Substitutions in an antibody Fv directed at ubiquitin-related modifier 1

An isoleucine on a helix of the target, within reach of both antibody chains, was the most distinctive residue of the site. Just before it lay a loop with a cysteine between two aspartates. The target was the ubiquitin-related modifier 1 homolog of Strongyloides, possibly a single domain of it. All structures and outcomes here were predicted by modelling, and none was tested experimentally.

Target sequence: MEVELQFGGGVEMIFNNQKSIKINLDNNKKWTVKDILEWLLENLMKDCETPEIFIVNGNVRPGILVLINDCDWEILDGVNTVINNNDVITFISTLHGG

Starting Fv: VH: QVQLVQSGAEVKKPGSSVKVSCKASGGHFNSIDISWVRQAPGQGLEWMGWIISFSYQANYAQKFQGRVIITADESSNTAYMELNSLKSEDTAVYYCAKDAWFLDRRHGDIIITVIAIWGQGTMVTVSS VL: DIVLTQTPLSLPVSLGDQASISCRSSQSLLDDDGDLGYHWYLQKPGQSPKLLIYKASDRYSGVPDRFSGSGSGTDFTLKISRVEAEDLGVYFCSQGTDKYPMTFGAGTKLELK

Structure prediction before any mutation:
């Protein structure tokens, strides 16, 4: 399962200023945004010294906008939204411009 | 799952001010981006303004510019709308509402906004 | 400001009728014909408005498929294929983008004959 992750508003700094990263996930399980956030902590953010600027307690830090295929996740199922192959997840910090 | 709970009904005299609170609670939420909309008895909906809570940037409809102040308190997940110099025509139900955002990439990444979740409303009555 | 004109202002129906409500915008919100900044709400008596249709044609979660939205440019329509008692109330169109202050139509009261 391939998913595109997009970052903006300063979140991209955690990922060496990459604004877009494509990832491959195991097809043998259902993936929610919550599962994607856990995956990020364990993989791309493994060496991040300040993960709390993006992810806190299984959720995004307050002030981060989350879009699924350009749609605000709050009109969907929020952190429990199911992610499918070729979905695009966008994380944009609204607290501080990058 | 996010719920917006507003402060109770108020009765005010002309020339006074009212401050309505709107607390975001329940479910999962990550920001307070709140619109305020009012509805006079038997009338339609009138957008007053909004706030992006983490930037503290408020924008007001022209009709209310200079009389309305919209603020937020991040620590309590609460937004406020204060309307000053009240008149009898300000008698209305005042709603807070959580905006949802969509990105339209075909149009230069324009942000489309819609109100997804409404508070229960706060009746403000202005009478002598 | 974008002015939204709804017609009719009152729509008397019998249960089972098809209903159609129009919303006309004073100008286009976007530079082309694919305008997604229009939405529809239902307000039942004594309740807050509830989202029905967003981005012109997308049904909100839990909204029955008898509700449909369509339109382009400045002319938008909400249709109800078979009116049920729970559909009675006031329907509002609205527009919302980061370019203009949000505005609403005056409302259309869907009521029994």
């Amino acid at each position: 399962m391939e998913v595109e992750l997009q970052f903006g508003g300063g979140v991209e700094m955690i990922f060496n200023n990459q604004k877009s990263i494509k990832i491959n996930l195991d097809n043998n399980k259902k993936w929610t945004v919550k599962d994607i956030l856990e995956w990020l902590l364990e993989n791309l953010m493994k060496d991040c010294e300040t993960p709390e600027i993006f992810i806190v307690n299984g959720n995004v830090r307050p002030g981060i906008l989350v879009l699924i295929n350009d749609c605000d996740w709050e009109i969907l199922d929020g952190v429990n939204t199911v992610i499918n192959n070729n979905d695009v997840i966008t994380f944009i910090s609204t607290l501080h411009g990058g | 799952q996010v719920q917006l709970v507003q402060s109770g009904a108020e009765v005010k005299k002309p020339g006074s001010s009212v401050k309505v609170s709107c607390k975001a609670s329940g479910g999962h939420f990550n920001s307070i981006d709140i619109s305020w909309v009012r509805q006079a008895p038997g009338q339609g909906l009138e957008w007053m303004g909004w706030i992006i809570s983490f930037s503290y940037q408020a924008n007001y409809a022209q009709k209310f510019q200079g009389r309305v102040i919209i603020t937020a308190d991040e620590s309590s997940n609460t937004a406020y709308m204060e309307l000053n110099s009240l008149k009898s025509e300000d008698t209305a139900v005042y709603y807070c509402a959580k905006d949802a955002w969509f990105l339209d990439r075909r149009h230069g990444d324009i942000i489309i906004t819609v109100i997804a979740i409404w508070g229960q409303g706060t009746m403000v009555t202005v009478s002598s | 400001d974008i002015v939204l004109t709804q017609t009719p202002l009152s729509l008397p129906v019998s249960l089972g009728d098809q209903a159609s409500i129009s919303c006309r915008s004073s100008q286009s919100l976007l530079d082309d014909d694919g305008d997604l900044g229009y939405h529809w709400y239902l307000q039942k008596p004594g309740q807050s408005p509830k989202l029905l249709i967003y981005k012109a044609s997308d049904r909100y979660s839990g909204v029955p498929d008898r509700f449909s939205g369509s339109g382009s440019g400045t002319d938008f329509t909400l249709k109800i294929s078979r009116v049920e008692a729970e559909d009675l109330g006031v329907y509002f169109c609205s527009q919302g983008t980061d370019k203009y202050p949000m505005t609403f139509g005056a409302g259309t009261k869907l009521e029994l004959k």

Numbering is sequential along each chain. Antibody residues are marked heavy or light, and each mutant was built from and compared with the best design so far, the incumbent.

At the start, heavy CDR-H3 ran along target Asp70 to Asp72, while light Tyr54 and Tyr60 rested on the isoleucine, Ile75. Heavy CDR-H1 met target Val60, Gly63 and Val79.

1. With heavy F102M in place, predicted binding rose. This CDR-H3 position packed against target Cys71 and Ile75 both before and after. The partners were thus unchanged, but flexible methionine may have fitted between them more comfortably than a rigid ring. The mutant became the incumbent.

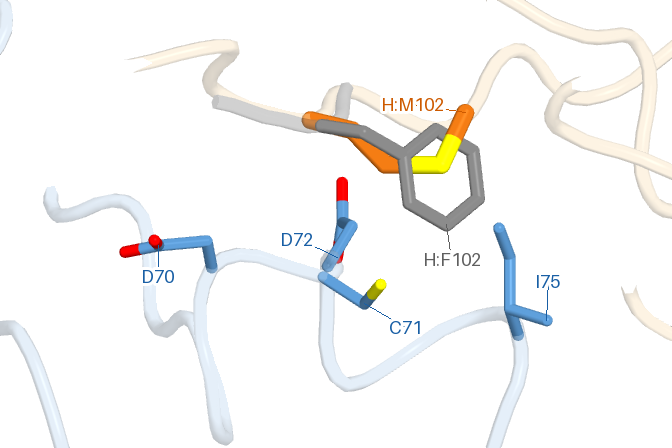
Heavy F102M beside target Asp70, Cys71, Asp72 and Ile75, with the old side chain gray, the new one orange and the target's residues blue. In every panel, a dashed line is a polar contact in that particular model; the text counts only contacts that most of the models share.

2. There was reason to expect that heavy R105Y would make binding weaker. In the incumbent, heavy Arg105 lay against target Asp70, formed a salt bridge with it and hydrogen-bonded to Gln6. The mutant could not be placed reliably on the target and was set aside. Tyrosine cannot pair with a carboxylate as a cation does, which probably contributed.

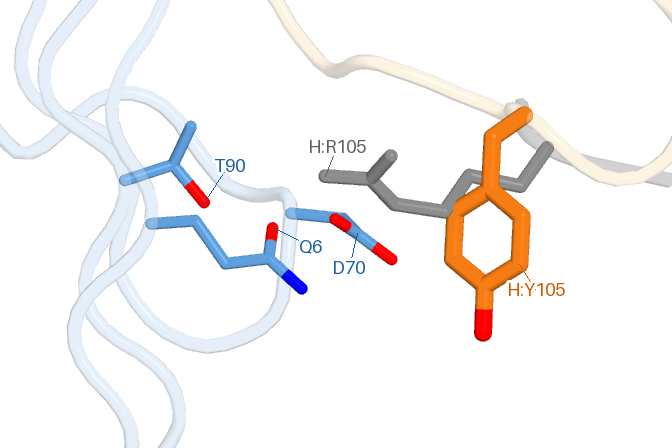
Heavy R105Y with target Gln6, Asp70 and Thr90.

3. With heavy F29I + heavy N30L + light Y38L, modelled binding weakened. In CDR-H1, Asn30 had packed on target Val60 and hydrogen-bonded to the Ile64 backbone, whereas leucine, lacking a polar side chain, only grazed Gly63 and Thr94. Neither heavy Ile29 nor light Leu38 held a steady contact. The Fv shifted and found new interactions, including a salt bridge from heavy Lys98 to target Asp72, but these apparently did not compensate. The incumbent stayed.

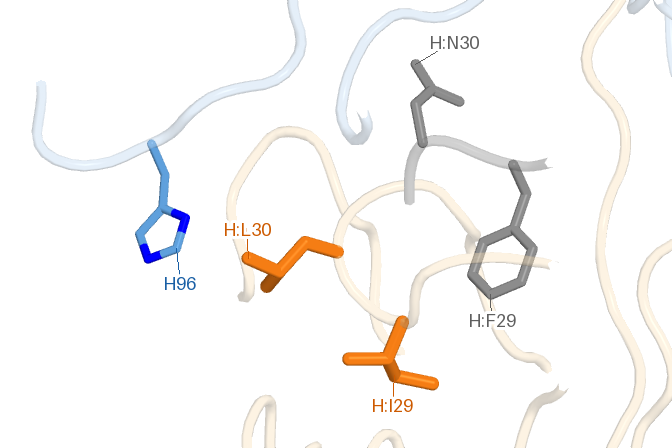
Heavy N30L and F29I near target His96, with the old binder laid onto the new pose.

4. Set against the incumbent, heavy F54W + A100I + L103F was computed to bind worse. Phe54, in CDR-H2, had contacted target Pro62, Gly63 and Leu95. Ala100 had sat against target Asp72 and Ile75, and Leu103 against Leu67 and Asp70. Every replacement was bulkier, so crowding was plausible, but no dependable pose emerged and no single substitution could be blamed.

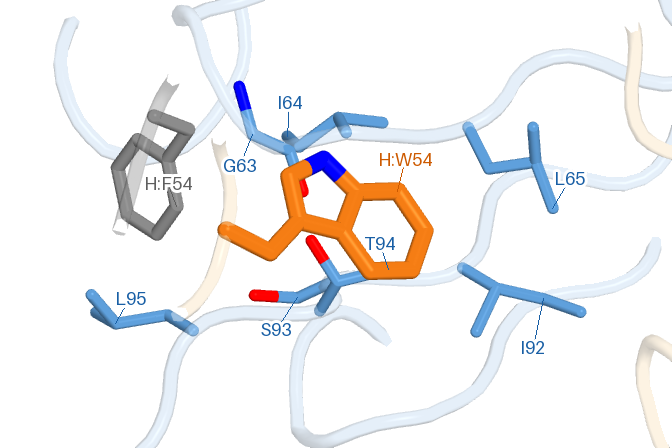
Heavy F54W with target Gly63 to Leu65 and Ile92 to Leu95, the mutant laid onto the earlier design's pose.

5. With heavy F54D + R105N in place, predicted binding fell. Aspartate put a charge where a ring had covered a largely nonpolar patch, and neutral asparagine could not keep the salt bridge to target Asp70. Either might explain the uncertain placement of this mutant, which was not kept.

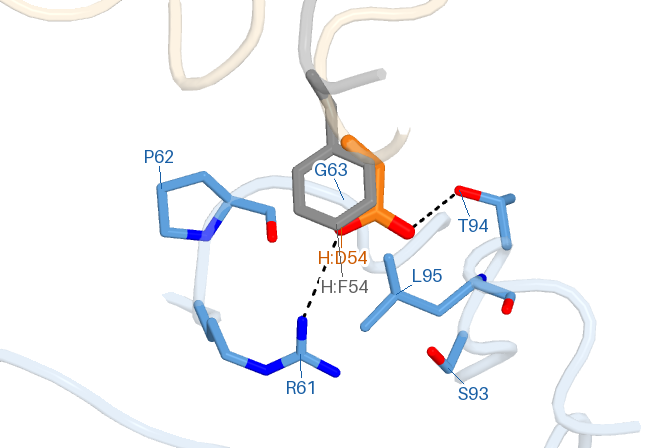
Heavy F54D with target Arg61 to Gly63 and Ser93 to Leu95.

6. Light Y54W was expected to make binding weaker. This framework tyrosine had packed on target Ile75, but tryptophan contacted Cys71 instead. Heavy Met102 lost Cys71, heavy Leu103 lost its packing on Asp70, and heavy Asn30 lost its bond to the Ile64 backbone. The larger ring seemed to intrude on space used by CDR-H3, and tyrosine was retained.

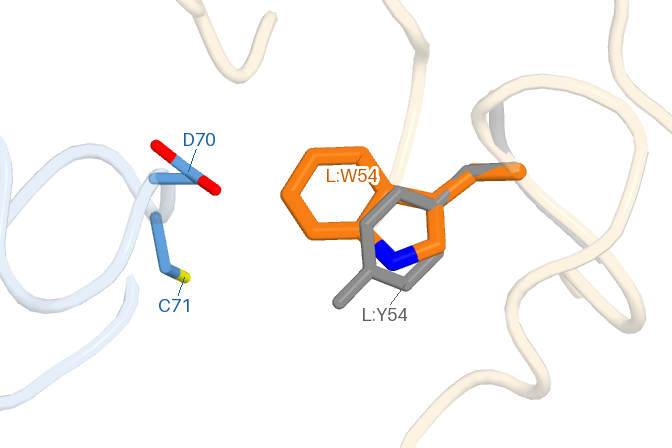
Light Y54W with target Asp70 and Cys71, the old binder laid onto the new pose.

7. With heavy K98N + A100Y + R105K, modelled binding weakened sharply. Lys98 had only brushed target Glu74, while tyrosine demanded far more room than alanine beside Asp72 and Ile75. Lysine at 105 kept the charge but not the branched group with which arginine reached both target Asp70 and Gln6. The discarded mutant had no credible pose from which to separate these effects.

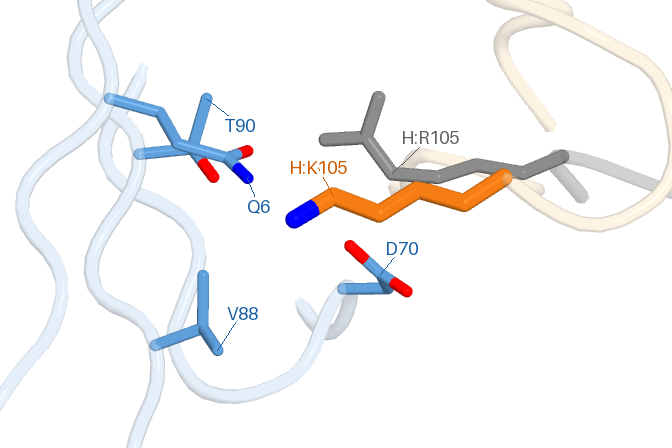
Heavy R105K with target Gln6, Asp70, Val88 and Thr90.

8. Relative to the incumbent, heavy W101N + R105N was computed to bind far worse. Trp101 had rested on target Leu65 while its main chain hydrogen-bonded to Asp72. Asparagine could in principle keep those bonds, but offered little nonpolar surface. With the arginine also gone, two likely anchors were removed together, and the model found no convincing arrangement.

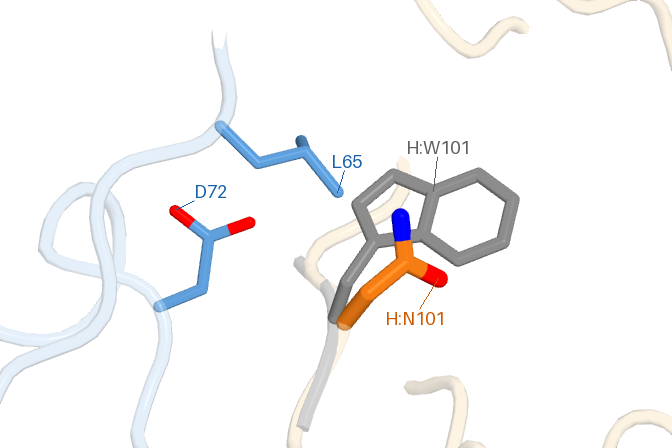
Heavy W101N with target Leu65 and Asp72.

9. With heavy H28S + T113S in place, predicted binding rose. Ser28 preserved the histidine's packing on target Val79 and added a hydrogen bond to its backbone, perhaps because a short hydroxyl side chain could approach closely. Heavy Phe54 exchanged target Gly63 for Thr94. Position 113 made no steady contact in either form, although an indirect effect could not be excluded. Both substitutions were carried forward.

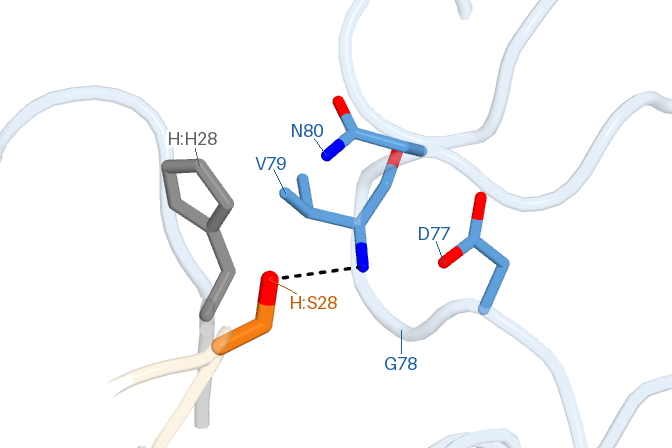
Heavy H28S with target Asp77, Gly78, Val79 and Asn80.

10. There was reason to expect that light D58N would leave binding about the same. Neither side chain at this CDR-L2 position engaged the target consistently. The bond from heavy Ser28 to the target Val79 backbone disappeared without evident cost, suggesting that it was not essential. The incumbent was unchanged.

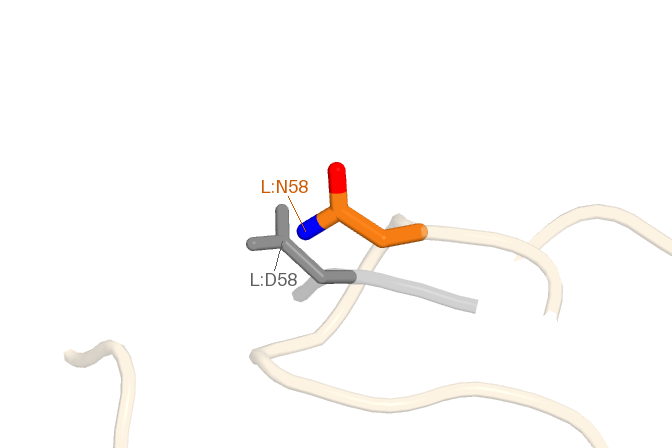
Light D58N, with no target residue close enough to be drawn.

11. With heavy A100R + W101H + L103K, modelled binding weakened greatly. These positions had packed on target Ile75, Leu65 and Leu67, respectively, and the latter two paired main chains with Asp72 and Asp70. Despite the nearby acids, the more polar, cationic loop could not be positioned with confidence and was rejected. Nonpolar fit probably mattered more here than added charge.

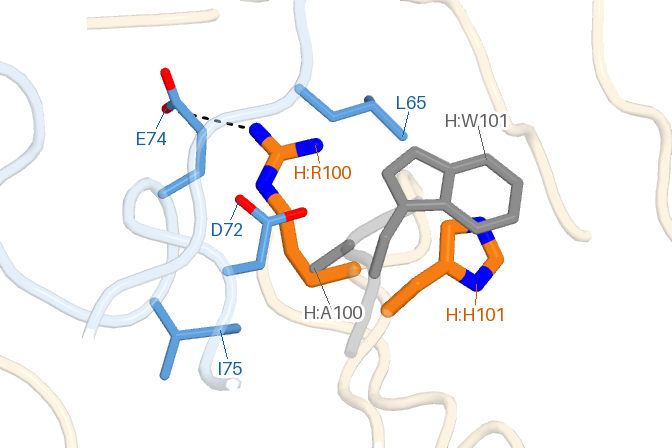
Heavy A100R and W101H with target Leu65, Asp72, Glu74 and Ile75.

12. Against the incumbent, heavy N30Y + K98N was computed to bind much worse. Lys98 had by now formed a salt bridge with target Glu74, which asparagine could not reproduce. Tyrosine, meanwhile, placed a large ring where Asn30 had fitted against target Val60 and Ile64. Both were plausible causes, but no trustworthy pose was available to distinguish them.

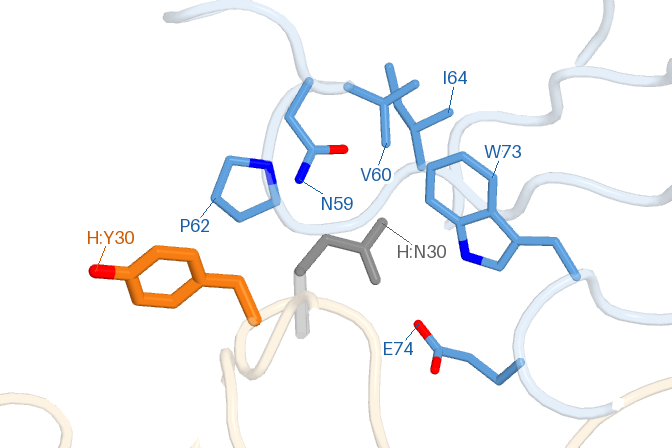
Heavy N30Y with target Asn59, Val60, Pro62, Ile64, Trp73 and Glu74.

13. With heavy D99G in place, predicted binding fell. Asp99 had scarcely reached target Glu74, and glycine made no stable contact. The heavy Ser28 bond to target Val79 was lost, but that had also happened harmlessly with light D58N. The contacts therefore explained little, though glycine may have loosened CDR-H3. Aspartate was kept.

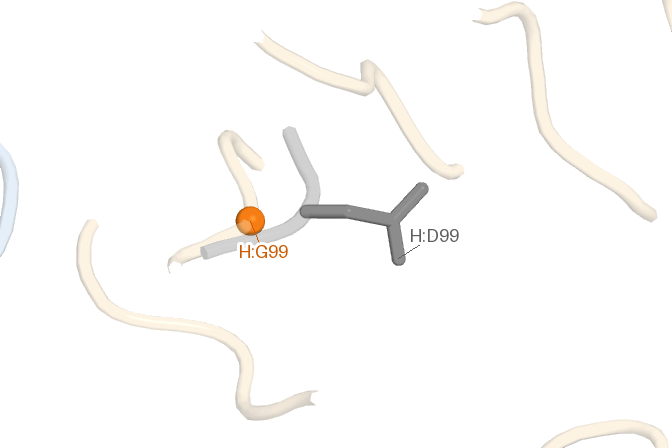
Heavy D99G, with no target residue near enough to be drawn.

14. Heavy N30L + D109R was expected to make binding weaker. Leu30 packed on target Pro62, giving up Val60 and the Ile64 hydrogen bond, while position 109 stayed out of steady contact. The Fv shifted, heavy Phe54 moved from target Thr94 to Pro62, and heavy Ser28 lost its Val79 bond. Leucine at 30 had again accompanied a displaced pose, though it was never tested alone. The incumbent stood.

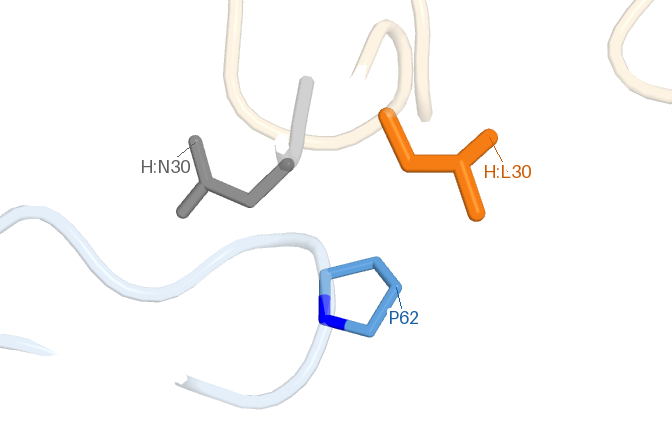
Heavy N30L with target Pro62, the old binder laid onto the new pose.

15. With heavy F29S + heavy A116V + light P101R, modelled binding improved greatly. Phe29 had hardly touched target Asn59, whereas Ser29 lay against Glu74 and hydrogen-bonded to it through the main chain. Heavy Ser28 gained main-chain bonds to target Asn59 and Glu74, and heavy Asn30 met Pro62 while losing its Ile64 bond. Removing the ring may have let CDR-H1 settle closer. In CDR-H3, Val116 reached target Ile75, which alanine had not, while light Arg101 made no steady contact. Credit could not be apportioned, and all three were kept.

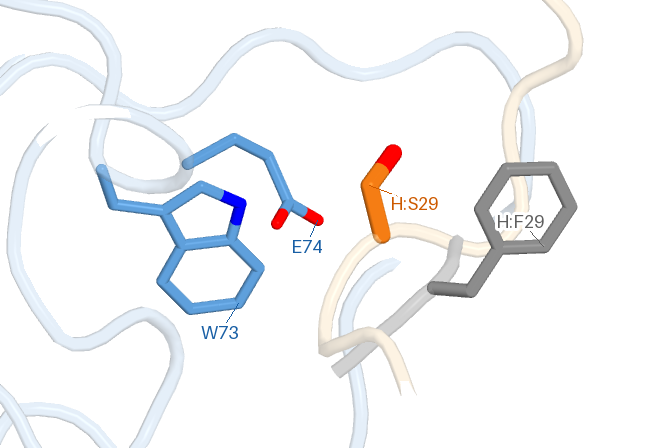
Heavy F29S with target Trp73 and Glu74.

This mutant was the best overall, combining heavy H28S + F29S + F102M + T113S + A116V with light P101R. It was predicted to bind far better than the starting Fv, with moderate confidence in its interface.

Final Fv: VH: QVQLVQSGAEVKKPGSSVKVSCKASGGSSNSIDISWVRQAPGQGLEWMGWIISFSYQANYAQKFQGRVIITADESSNTAYMELNSLKSEDTAVYYCAKDAWMLDRRHGDIIISVIVIWGQGTMVTVSS VL: DIVLTQTPLSLPVSLGDQASISCRSSQSLLDDDGDLGYHWYLQKPGQSPKLLIYKASDRYSGVPDRFSGSGSGTDFTLKISRVEAEDLGVYFCSQGTDKYRMTFGAGTKLELK

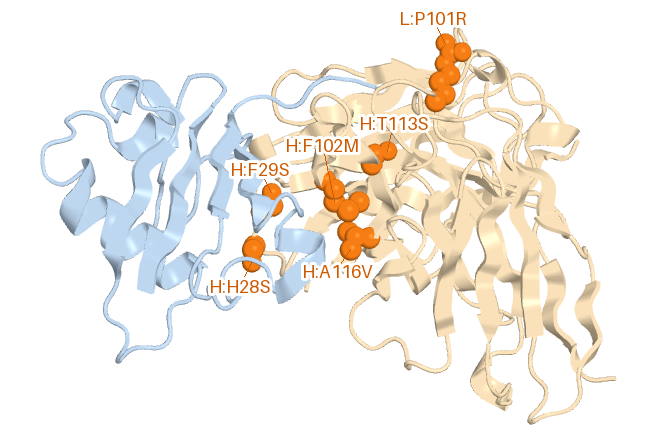
The whole final complex, with the target pale blue, the binder pale orange and side chains differing from the start as orange spheres.

The predictions favored nonpolar packing around target Ile75, supplied by heavy Ala100, Met102, Val114 and Val116 and light Tyr54 and Tyr60. Along target Asp70 to Asp72, they favored a CDR-H3 that paired main chains, with heavy Trp101 covering Leu65, heavy Leu103 covering Leu67, and heavy Arg105 bridging Asp70 and Gln6. Near target Glu74 and Val79, the preferred design had small polar residues at heavy 28 and 29 and retained heavy Asn30 and Lys98.

The single substitutions to avoid were tyrosine at heavy 105, tryptophan at light 54 and glycine at heavy 99. On the weaker evidence of combined substitutions, the predictions also disfavored bulk at heavy 30 and 100, polar replacements at heavy 101 and 103, and replacement of heavy Phe54 or Lys98.